Client: An isoleucine on a strand of the target meets four side chains of my 78-residue helical minibinder. The target is the probable endopeptidase Spr from Enterobacteriaceae.

Target sequence: MPAGKACVTASAAAPRKGIDCSAFVQRTFREQFGLELPRSTSEQQDSGKSISRSQLRTGDLVLFRAGSTGRHVGIYIGNDQFVHASTSSGVTISSMNEPYWKKRYNEARRVLSRS

Starting binder: MTLEELKEEFKEFFREFRKNLESEEDFQEFIKEADKYEKEVRKFAKEDPEEAKELVEEILLSIANMAARLAELLARRQ

A model of the two together, with the target as the first chain:
Amino acid sequence: MPAGKACVTASAAAPRKGIDCSAFVQRTFREQFGLELPRSTSEQQDSGKSISRSQLRTGDLVLFRAGSTGRHVGIYIGNDQFVHASTSSGVTISSMNEPYWKKRYNEARRVLSRS
Amino acid sequence: MTLEELKEEFKEFFREFRKNLESEEDFQEFIKEADKYEKEVRKFAKEDPEEAKELVEEILLSIANMAARLAELLARRQ
Repeated sequence: MPAGKACVTASAAAPRKGIDCSAFVQRTFREQFGLELPRSTSEQQDSGKSISRSQLRTGDLVLFRAGSTGRHVGIYIGNDQFVHASTSSGVTISSMNEPYWKKRYNEARRVLSRS
Repeated sequence: MTLEELKEEFKEFFREFRKNLESEEDFQEFIKEADKYEKEVRKFAKEDPEEAKELVEEILLSIANMAARLAELLARRQ
């Protein structure tokens, strides 16, 4: 098992400012519910139910065409804002209406549902 | 008040708020209160820059955790 590759954030940054976006999302949902989301952004993008921009609500995953891998994920927190992490910036809140993020918006996913 | 005391105050605030979270309105109130804590913490940035930065990050992580908690509550009610 190429554990080093799947654990890049763990091997590179031992939970400091270096947590990447998908690890942040995975940790958040694991800590809250014991829900184990996939580790990678591309796998998280396929998780749950597709949600239109107009149906977003707090807790939905928002995905962007951004970052070194071309995929970036955050957690929607209402009012067109999302909380997310990057290896360069740490954890921060950004607006989906800011030109950089607006231009790069891809899709949203709701990973928590009854059925 | 010291930075360590502020950290402990925020942790207690988070725990109590989480117990009483019911709605999007509650969650947005949490964000407003968390922002006040962040501003207080940033006042320590000159004298304790690394500790202040870590606590700000902890506050932001708490927003993510509270958002996930609300999402769970809403999913159960649907």

Consultant: Every structure and binding effect here is computed, with nothing measured. Each round is compared with the working design, the best so far. Swapped residues are the binder's, and the residues they touch are the target's.

Client: First come Ala68→Tyr and Ala71→Arg. Ala68 rests against Gln32 and Phe33, while Ala71 grazes Thr58, Gly59 and Leu112. What happens to complex formation?

Consultant: It is predicted to be strongly disfavoured. No reliable pose emerges, perhaps because one or both side chains are too bulky.

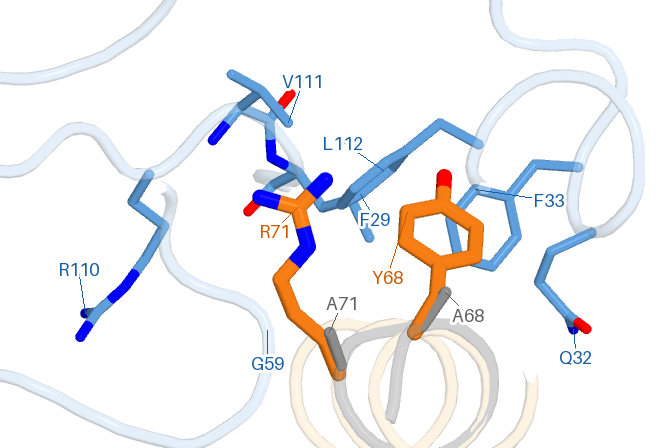
Ala68→Tyr and Ala71→Arg are laid onto the earlier pose near Phe33 and Leu112, with old side chains gray, new ones orange and target residues blue. Throughout, dashed lines are the polar contacts of just the one model drawn; the text goes by what most predictions agree on, which may be fewer bonds.

Client: Ala64 touches Phe24, and Arg76 brushes Arg114. With Ala64→Val and Arg76→Glu, does the binder hold on as well?

Consultant: No, its predicted hold is far weaker, and its placement is uncertain. Branched valine may crowd Phe24, though the charge reversal could also matter.

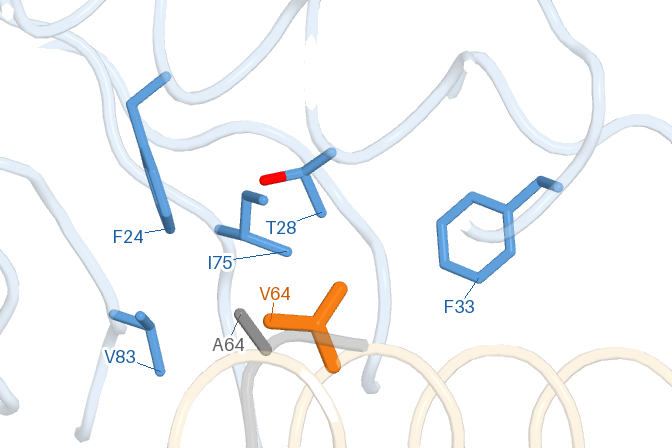
Ala64→Val is shown with target Phe24, Thr28 and Val83.

Client: Ile63 leans on Ile77, and Leu74 on Arg57. How would Ile63→Leu with Leu74→Trp fare?

Consultant: Likely worse than the working design. Trp74 adds Thr58, but Leu63 trades Ile77 for Ile93, possibly loosening the central packing.

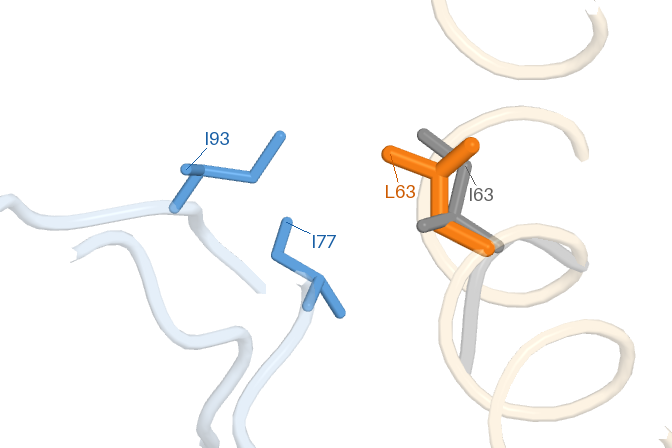
Ile63→Leu is shown with target Ile77 and Ile93.

Client: Gln28, on the binder's second helix, hydrogen-bonds to Asn79 and the Ile77 backbone. Glu50 has no steady partner. Do Gln28→Asp and Glu50→Ser compromise binding?

Consultant: Yes, severely, in the prediction. Asp28 only grazes Asn79, and binder Ile31, Leu74 and Ala75 lose their packing. Aspartate is shorter and lacks glutamine's hydrogen-bond donor, a plausible cause.

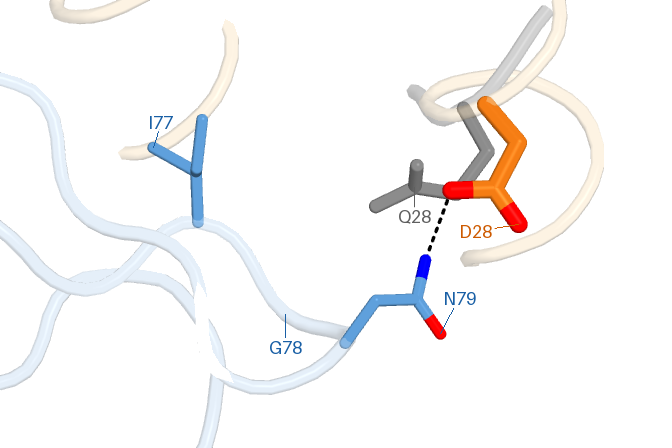
Gln28→Asp appears beside target Ile77, Gly78 and Asn79.

Client: Leu60 covers Val91 and Ile93, and Glu72 lies against Phe33. What do you predict for Leu60→Met with Glu72→Ala?

Consultant: Complex formation should be about unaffected, so neither is kept. Met60 adds Thr92 and Ala72 still meets Phe33, suggesting some latitude at both positions.

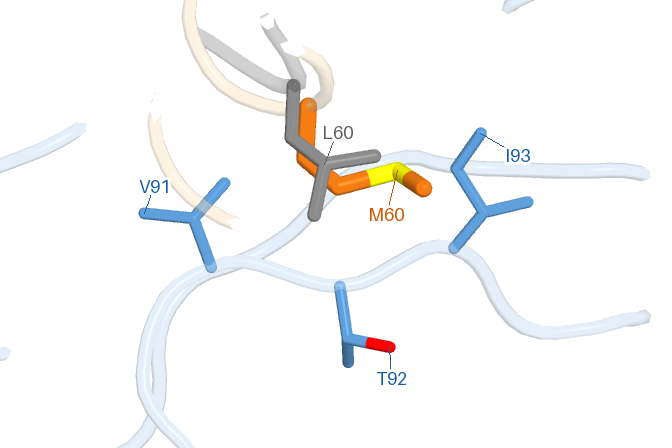
Leu60→Met appears with target Val91, Thr92 and Ile93.

Client: Ala64 faces Phe24, and Ala67 skims Thr58, Gly59 and Ile75 through Ile77. Does the hold survive Ala64→Ser with Ala67→Met?

Consultant: It is predicted to weaken greatly, with no dependable pose. A hydroxyl may suit the aromatic surface poorly, or methionine may lack room.

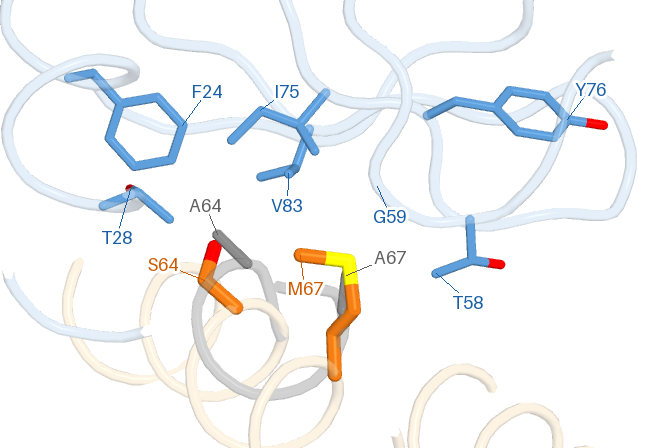
Ala64→Ser and Ala67→Met appear among target Phe24, Gly59 and Ile75.

Client: Gln28 bonds to Ile77 and Asn79, and Ala71 lies near Gly59. Were the binder to carry Gln28→Ser and Ala71→Ser, how would it do?

Consultant: Likely worse. Ser71 settles against Gly59, but Ser28 loses contact and binder Ile31 leaves Ile77. As with aspartate, position 28 seems to lack reach.

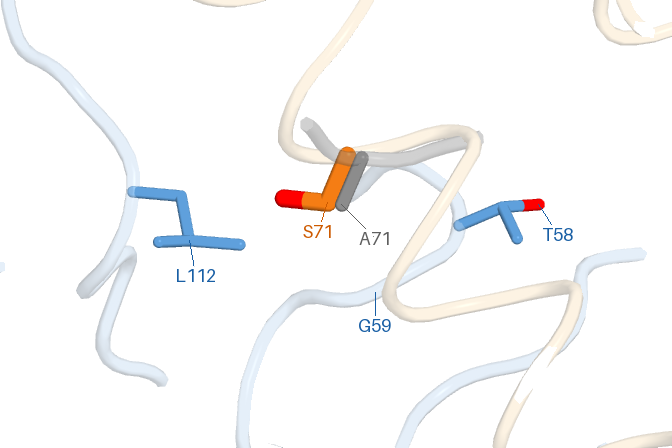
Ala71→Ser is drawn with target Thr58, Gly59 and Leu112.

Client: Glu16 has no lasting contact, and Glu57 just reaches Gly90 and Val91. Do Glu16→Phe and Glu57→Met compromise binding?

Consultant: Yes, the predicted loss is large. Yet Met57 packs against Val91 and binder Ala68 gains Phe29, so the contacts don't explain it.

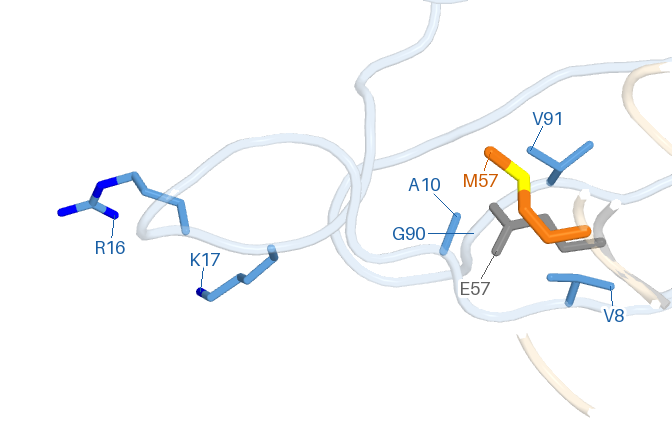
Glu57→Met is drawn with target Arg16, Lys17 and Val91.

Client: What is the forecast for Glu50→Gln, off the interface, with Ile63→Val, against Ile77?

Consultant: Complex formation is predicted to be essentially unchanged, and the working design stays. Val63 retains Ile77, perhaps because it branches near the backbone like isoleucine.

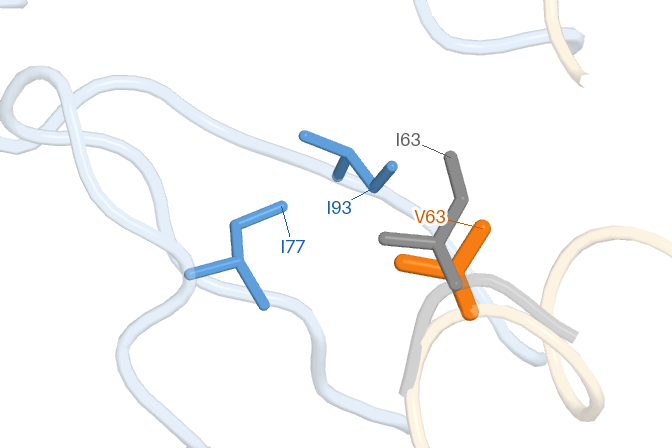
Ile63→Val is shown beside target Ile77 and Ile93.

Client: Glu57 brushes Gly90 and Val91, and Leu60 contacts Val91 and Ile93. Does a variant with Glu57→Val and Leu60→Met hold on as well?

Consultant: No, far less well by prediction, with no trustworthy pose. Met60 is tolerated in another pairing, so suspicion falls on replacing Glu57.

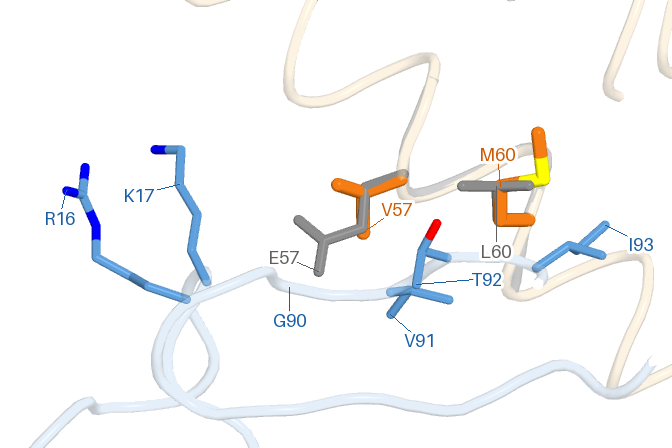
Glu57→Val and Leu60→Met are laid onto the earlier pose near target Lys17, Val91 and Ile93.

Client: Phe27 spans Thr58 and Ile77, and Leu70 also meets Thr58. How would Phe27→Val with Leu70→Tyr compare?

Consultant: Likely worse. Both touch Thr58, but Val27 misses Ile77, probably being too small to bridge the two.

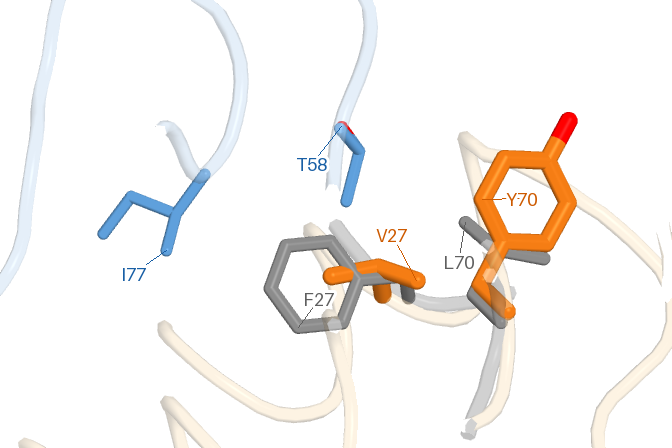
Phe27→Val and Leu70→Tyr are shown with target Thr58 and Ile77.

Client: Asn65 lightly touches Thr28, Glu31 and Gln32, and Ala68 sits on Gln32 and Phe33. Do Asn65→Arg and Ala68→Val compromise binding?

Consultant: No, they are a predicted improvement, and both enter the working design. Arg65 forms a salt bridge with Glu31 and lies along Gln32, despite the target's like-charged Arg27 nearby. Val68 nestles against Thr28, Phe29 and Gln32, and binder Glu57 gains a hydrogen bond to the Val91 backbone. Charge pairing and a modest gain in hydrophobic bulk may both help, but their shares can't be separated.

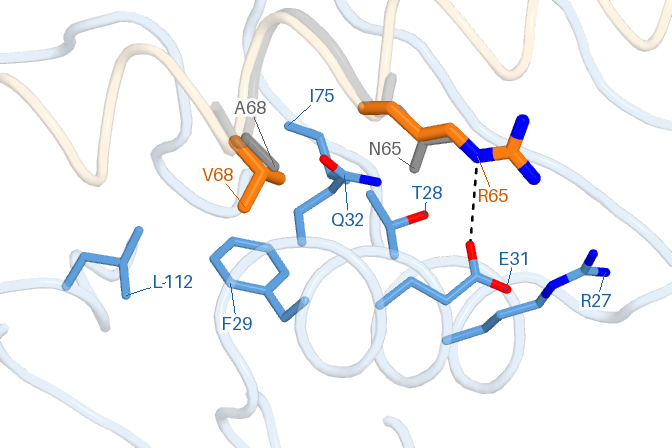
Asn65→Arg and Ala68→Val appear with target Arg27, Phe29, Glu31 and Gln32.

Client: Glu50 still has no partner, and Ala71 skims Arg57 through Gly59 and Leu112. What do Glu50→Ile and Ala71→Trp do to complex formation?

Consultant: It is predicted to be heavily disfavoured. Trp71 reaches Leu112 and Ser113, but binder Ala75 loses Leu112, and binder Arg18 and Glu57 lose their hydrogen bonds. The large ring may act as a wedge.

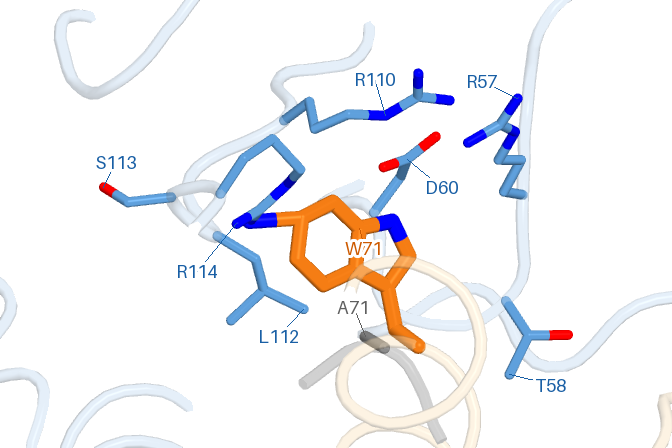
Ala71→Trp appears with target Arg57, Leu112 and Ser113.

Client: Leu61 rests on Phe24. With Leu61→Glu, plus Glu50→Arg away from the interface, does the binder hold on as well?

Consultant: Yes, and it is predicted to hold better, so both swaps carry forward. Glu61 makes a salt bridge with Arg27 and touches Val91, though binder Glu57 loses its backbone bond. The acid plausibly offsets the positive charge near binder Arg65. Arg50 finds no steady partner, but a contribution isn't excluded.

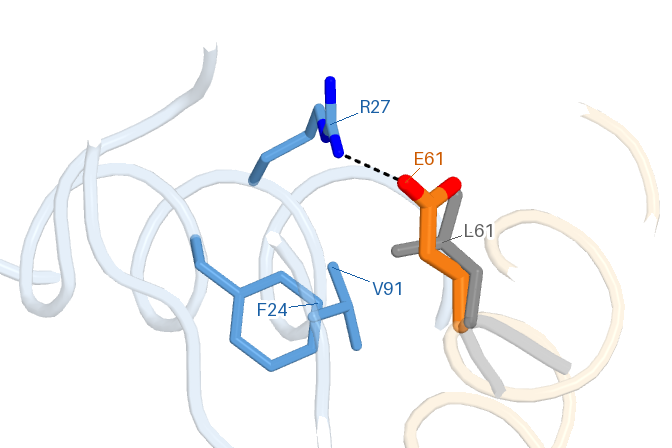
Leu61→Glu is drawn with target Phe24, Arg27 and Val91.

Client: Glu29 has no stable contact, and Ala71 grazes the Arg57 loop and Leu112. How would Glu29→Arg with Ala71→Asp fare?

Consultant: Likely far worse. Asp71 pairs with Arg57 and presses on Gly59 and Leu112, but approaches the target's Asp60. Confining a charge there may be costly.

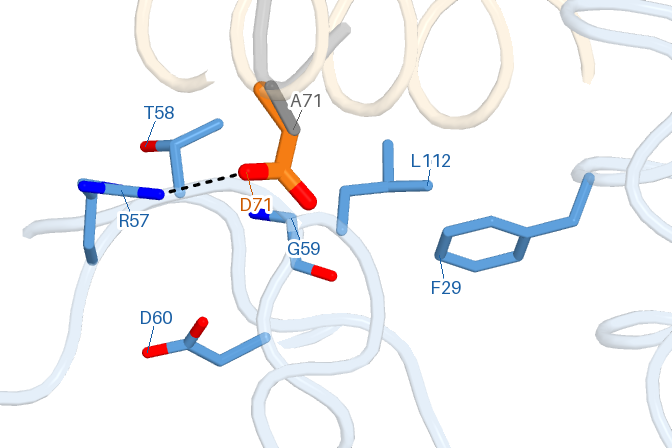
Ala71→Asp is drawn with target Arg57, Gly59 and Asp60.

Client: Does Ala71→Asp, by that same loop, compromise binding alongside Leu60→Lys, where leucine covers Val91 and Ile93?

Consultant: No, predicted binding roughly matches the working design, which stays. Asp71 has the same neighbours as in the previous round, and Lys60 lies against Val91 and Thr92. Any cost of aspartate evidently depends on context, in a way these contacts don't explain.

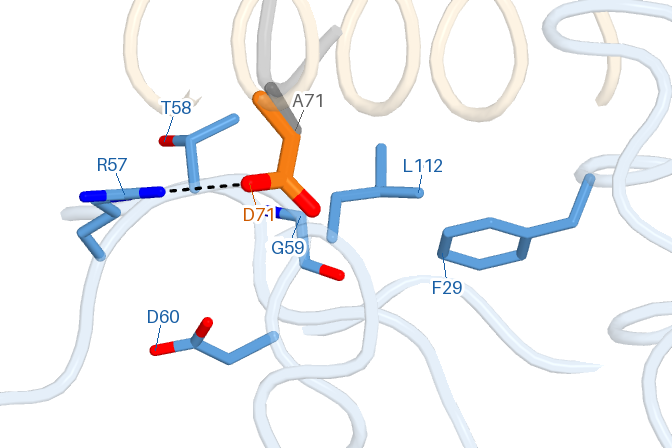
Ala71→Asp is shown among target Arg57, Asp60 and Leu112.

Client: What is your prediction for Ala71→Asp at that loop with Glu51→Gly, which replaces a residue without steady contacts?

Consultant: Complex formation is expected to be strongly disfavoured, although Asp71 again bridges to Arg57. Glycine may destabilise the helix, adding to any cost of the confined charge.

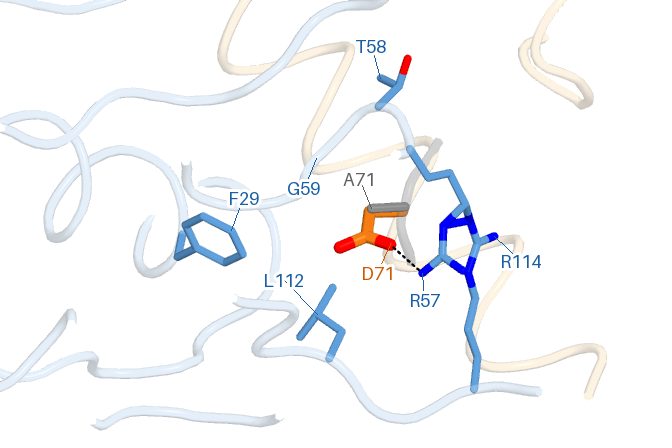
Ala71→Asp appears with target Arg57, Leu112 and Arg114.

Client: Arg76 now has no regular partner, and Ala71 still skims the loop. Does Ala71→Asp with Arg76→Ala hold on as well?

Consultant: No, the modelled hold is much weaker. The Arg57 bridge forms, with target Asp60 close by, and binder Ile31 loses Ile77. Aspartate is the common suspect, though never tested alone.

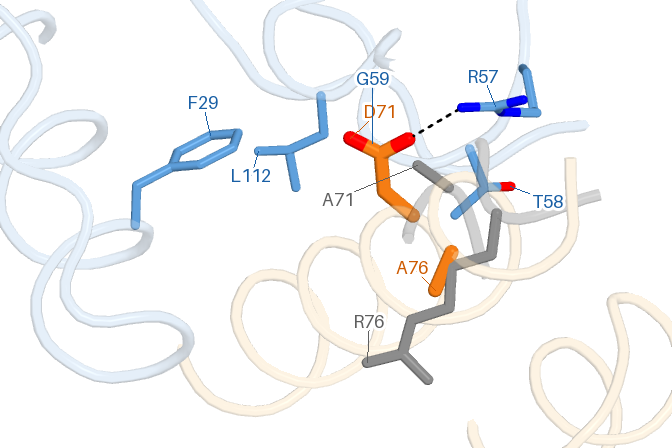
Ala71→Asp and Arg76→Ala appear with target Arg57, Gly59 and Leu112.

Client: Glu61 meets Arg27 and Val91, and Val68 fits against Thr28, Phe29 and Gln32. Do Glu61→Leu and Val68→Tyr compromise binding?

Consultant: Yes, predicted binding falls sharply, and the binder shifts. Leu61 touches Phe33 and Val91, while Tyr68 reaches Phe29, Leu35, Leu37 and Leu112 and bonds to the Glu36 backbone. The Arg27 bridge goes, as do binder Arg18's bond to Gln32 and Ala64's contact with Phe24. Tyrosine again looks oversized, though losing the acid may contribute.

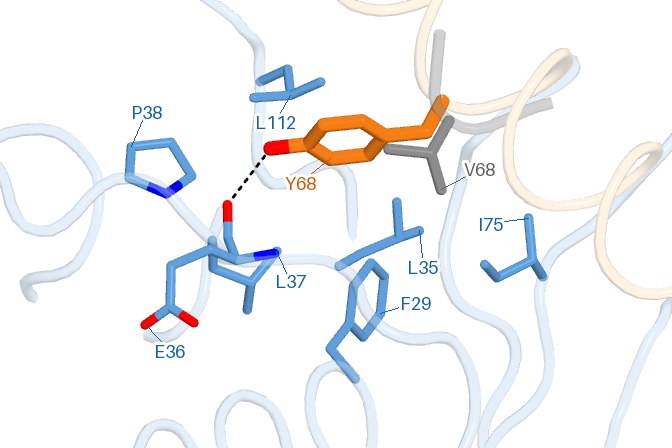
Val68→Tyr is shown with target Phe29, Leu35, Glu36 and Leu37.

Client: Which design comes out best?

Consultant: The one carrying Glu50→Arg, Leu61→Glu, Asn65→Arg and Ala68→Val. It is predicted to bind better than the start, with a confidently modelled interface.

Final sequence: MTLEELKEEFKEFFREFRKNLESEEDFQEFIKEADKYEKEVRKFAKEDPREAKELVEEILESIARMAVRLAELLARRQ

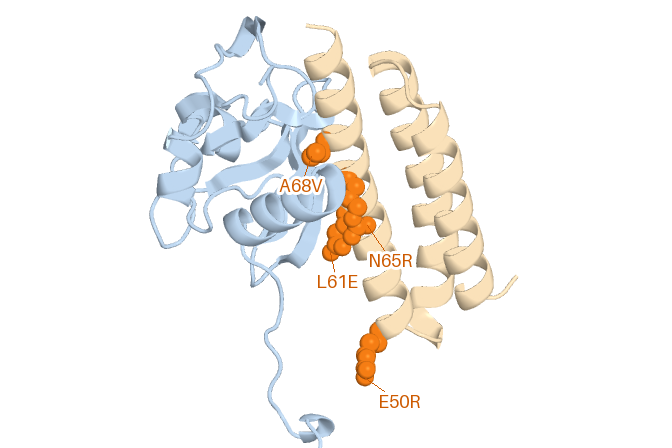
The final complex has the target pale blue and the binder pale orange, with changed side chains as orange spheres.

Client: What does this target want from a binder?

Consultant: The predictions favour hydrophobic cover for target Ile77 from binder Phe27, Ile31 and a branched residue at 63, isoleucine or valine. Around that, binder Gln28 hydrogen-bonds to Ile77 and Asn79, Glu24 to Thr58, and Arg18 to Gln32.

On the binder's third helix, they favour a long side chain at 60 against Val91, glutamate at 61 for Arg27, arginine at 65 for Glu31, and compact valine at 68. Keeping Glu57 and the alanines at 64, 67 and 71 looks safest. They argue against shortening 27 or 28, placing large rings at 68 or 71, or counting on a salt bridge from 71. Since the swaps come in pairs, each single-position preference remains an inference.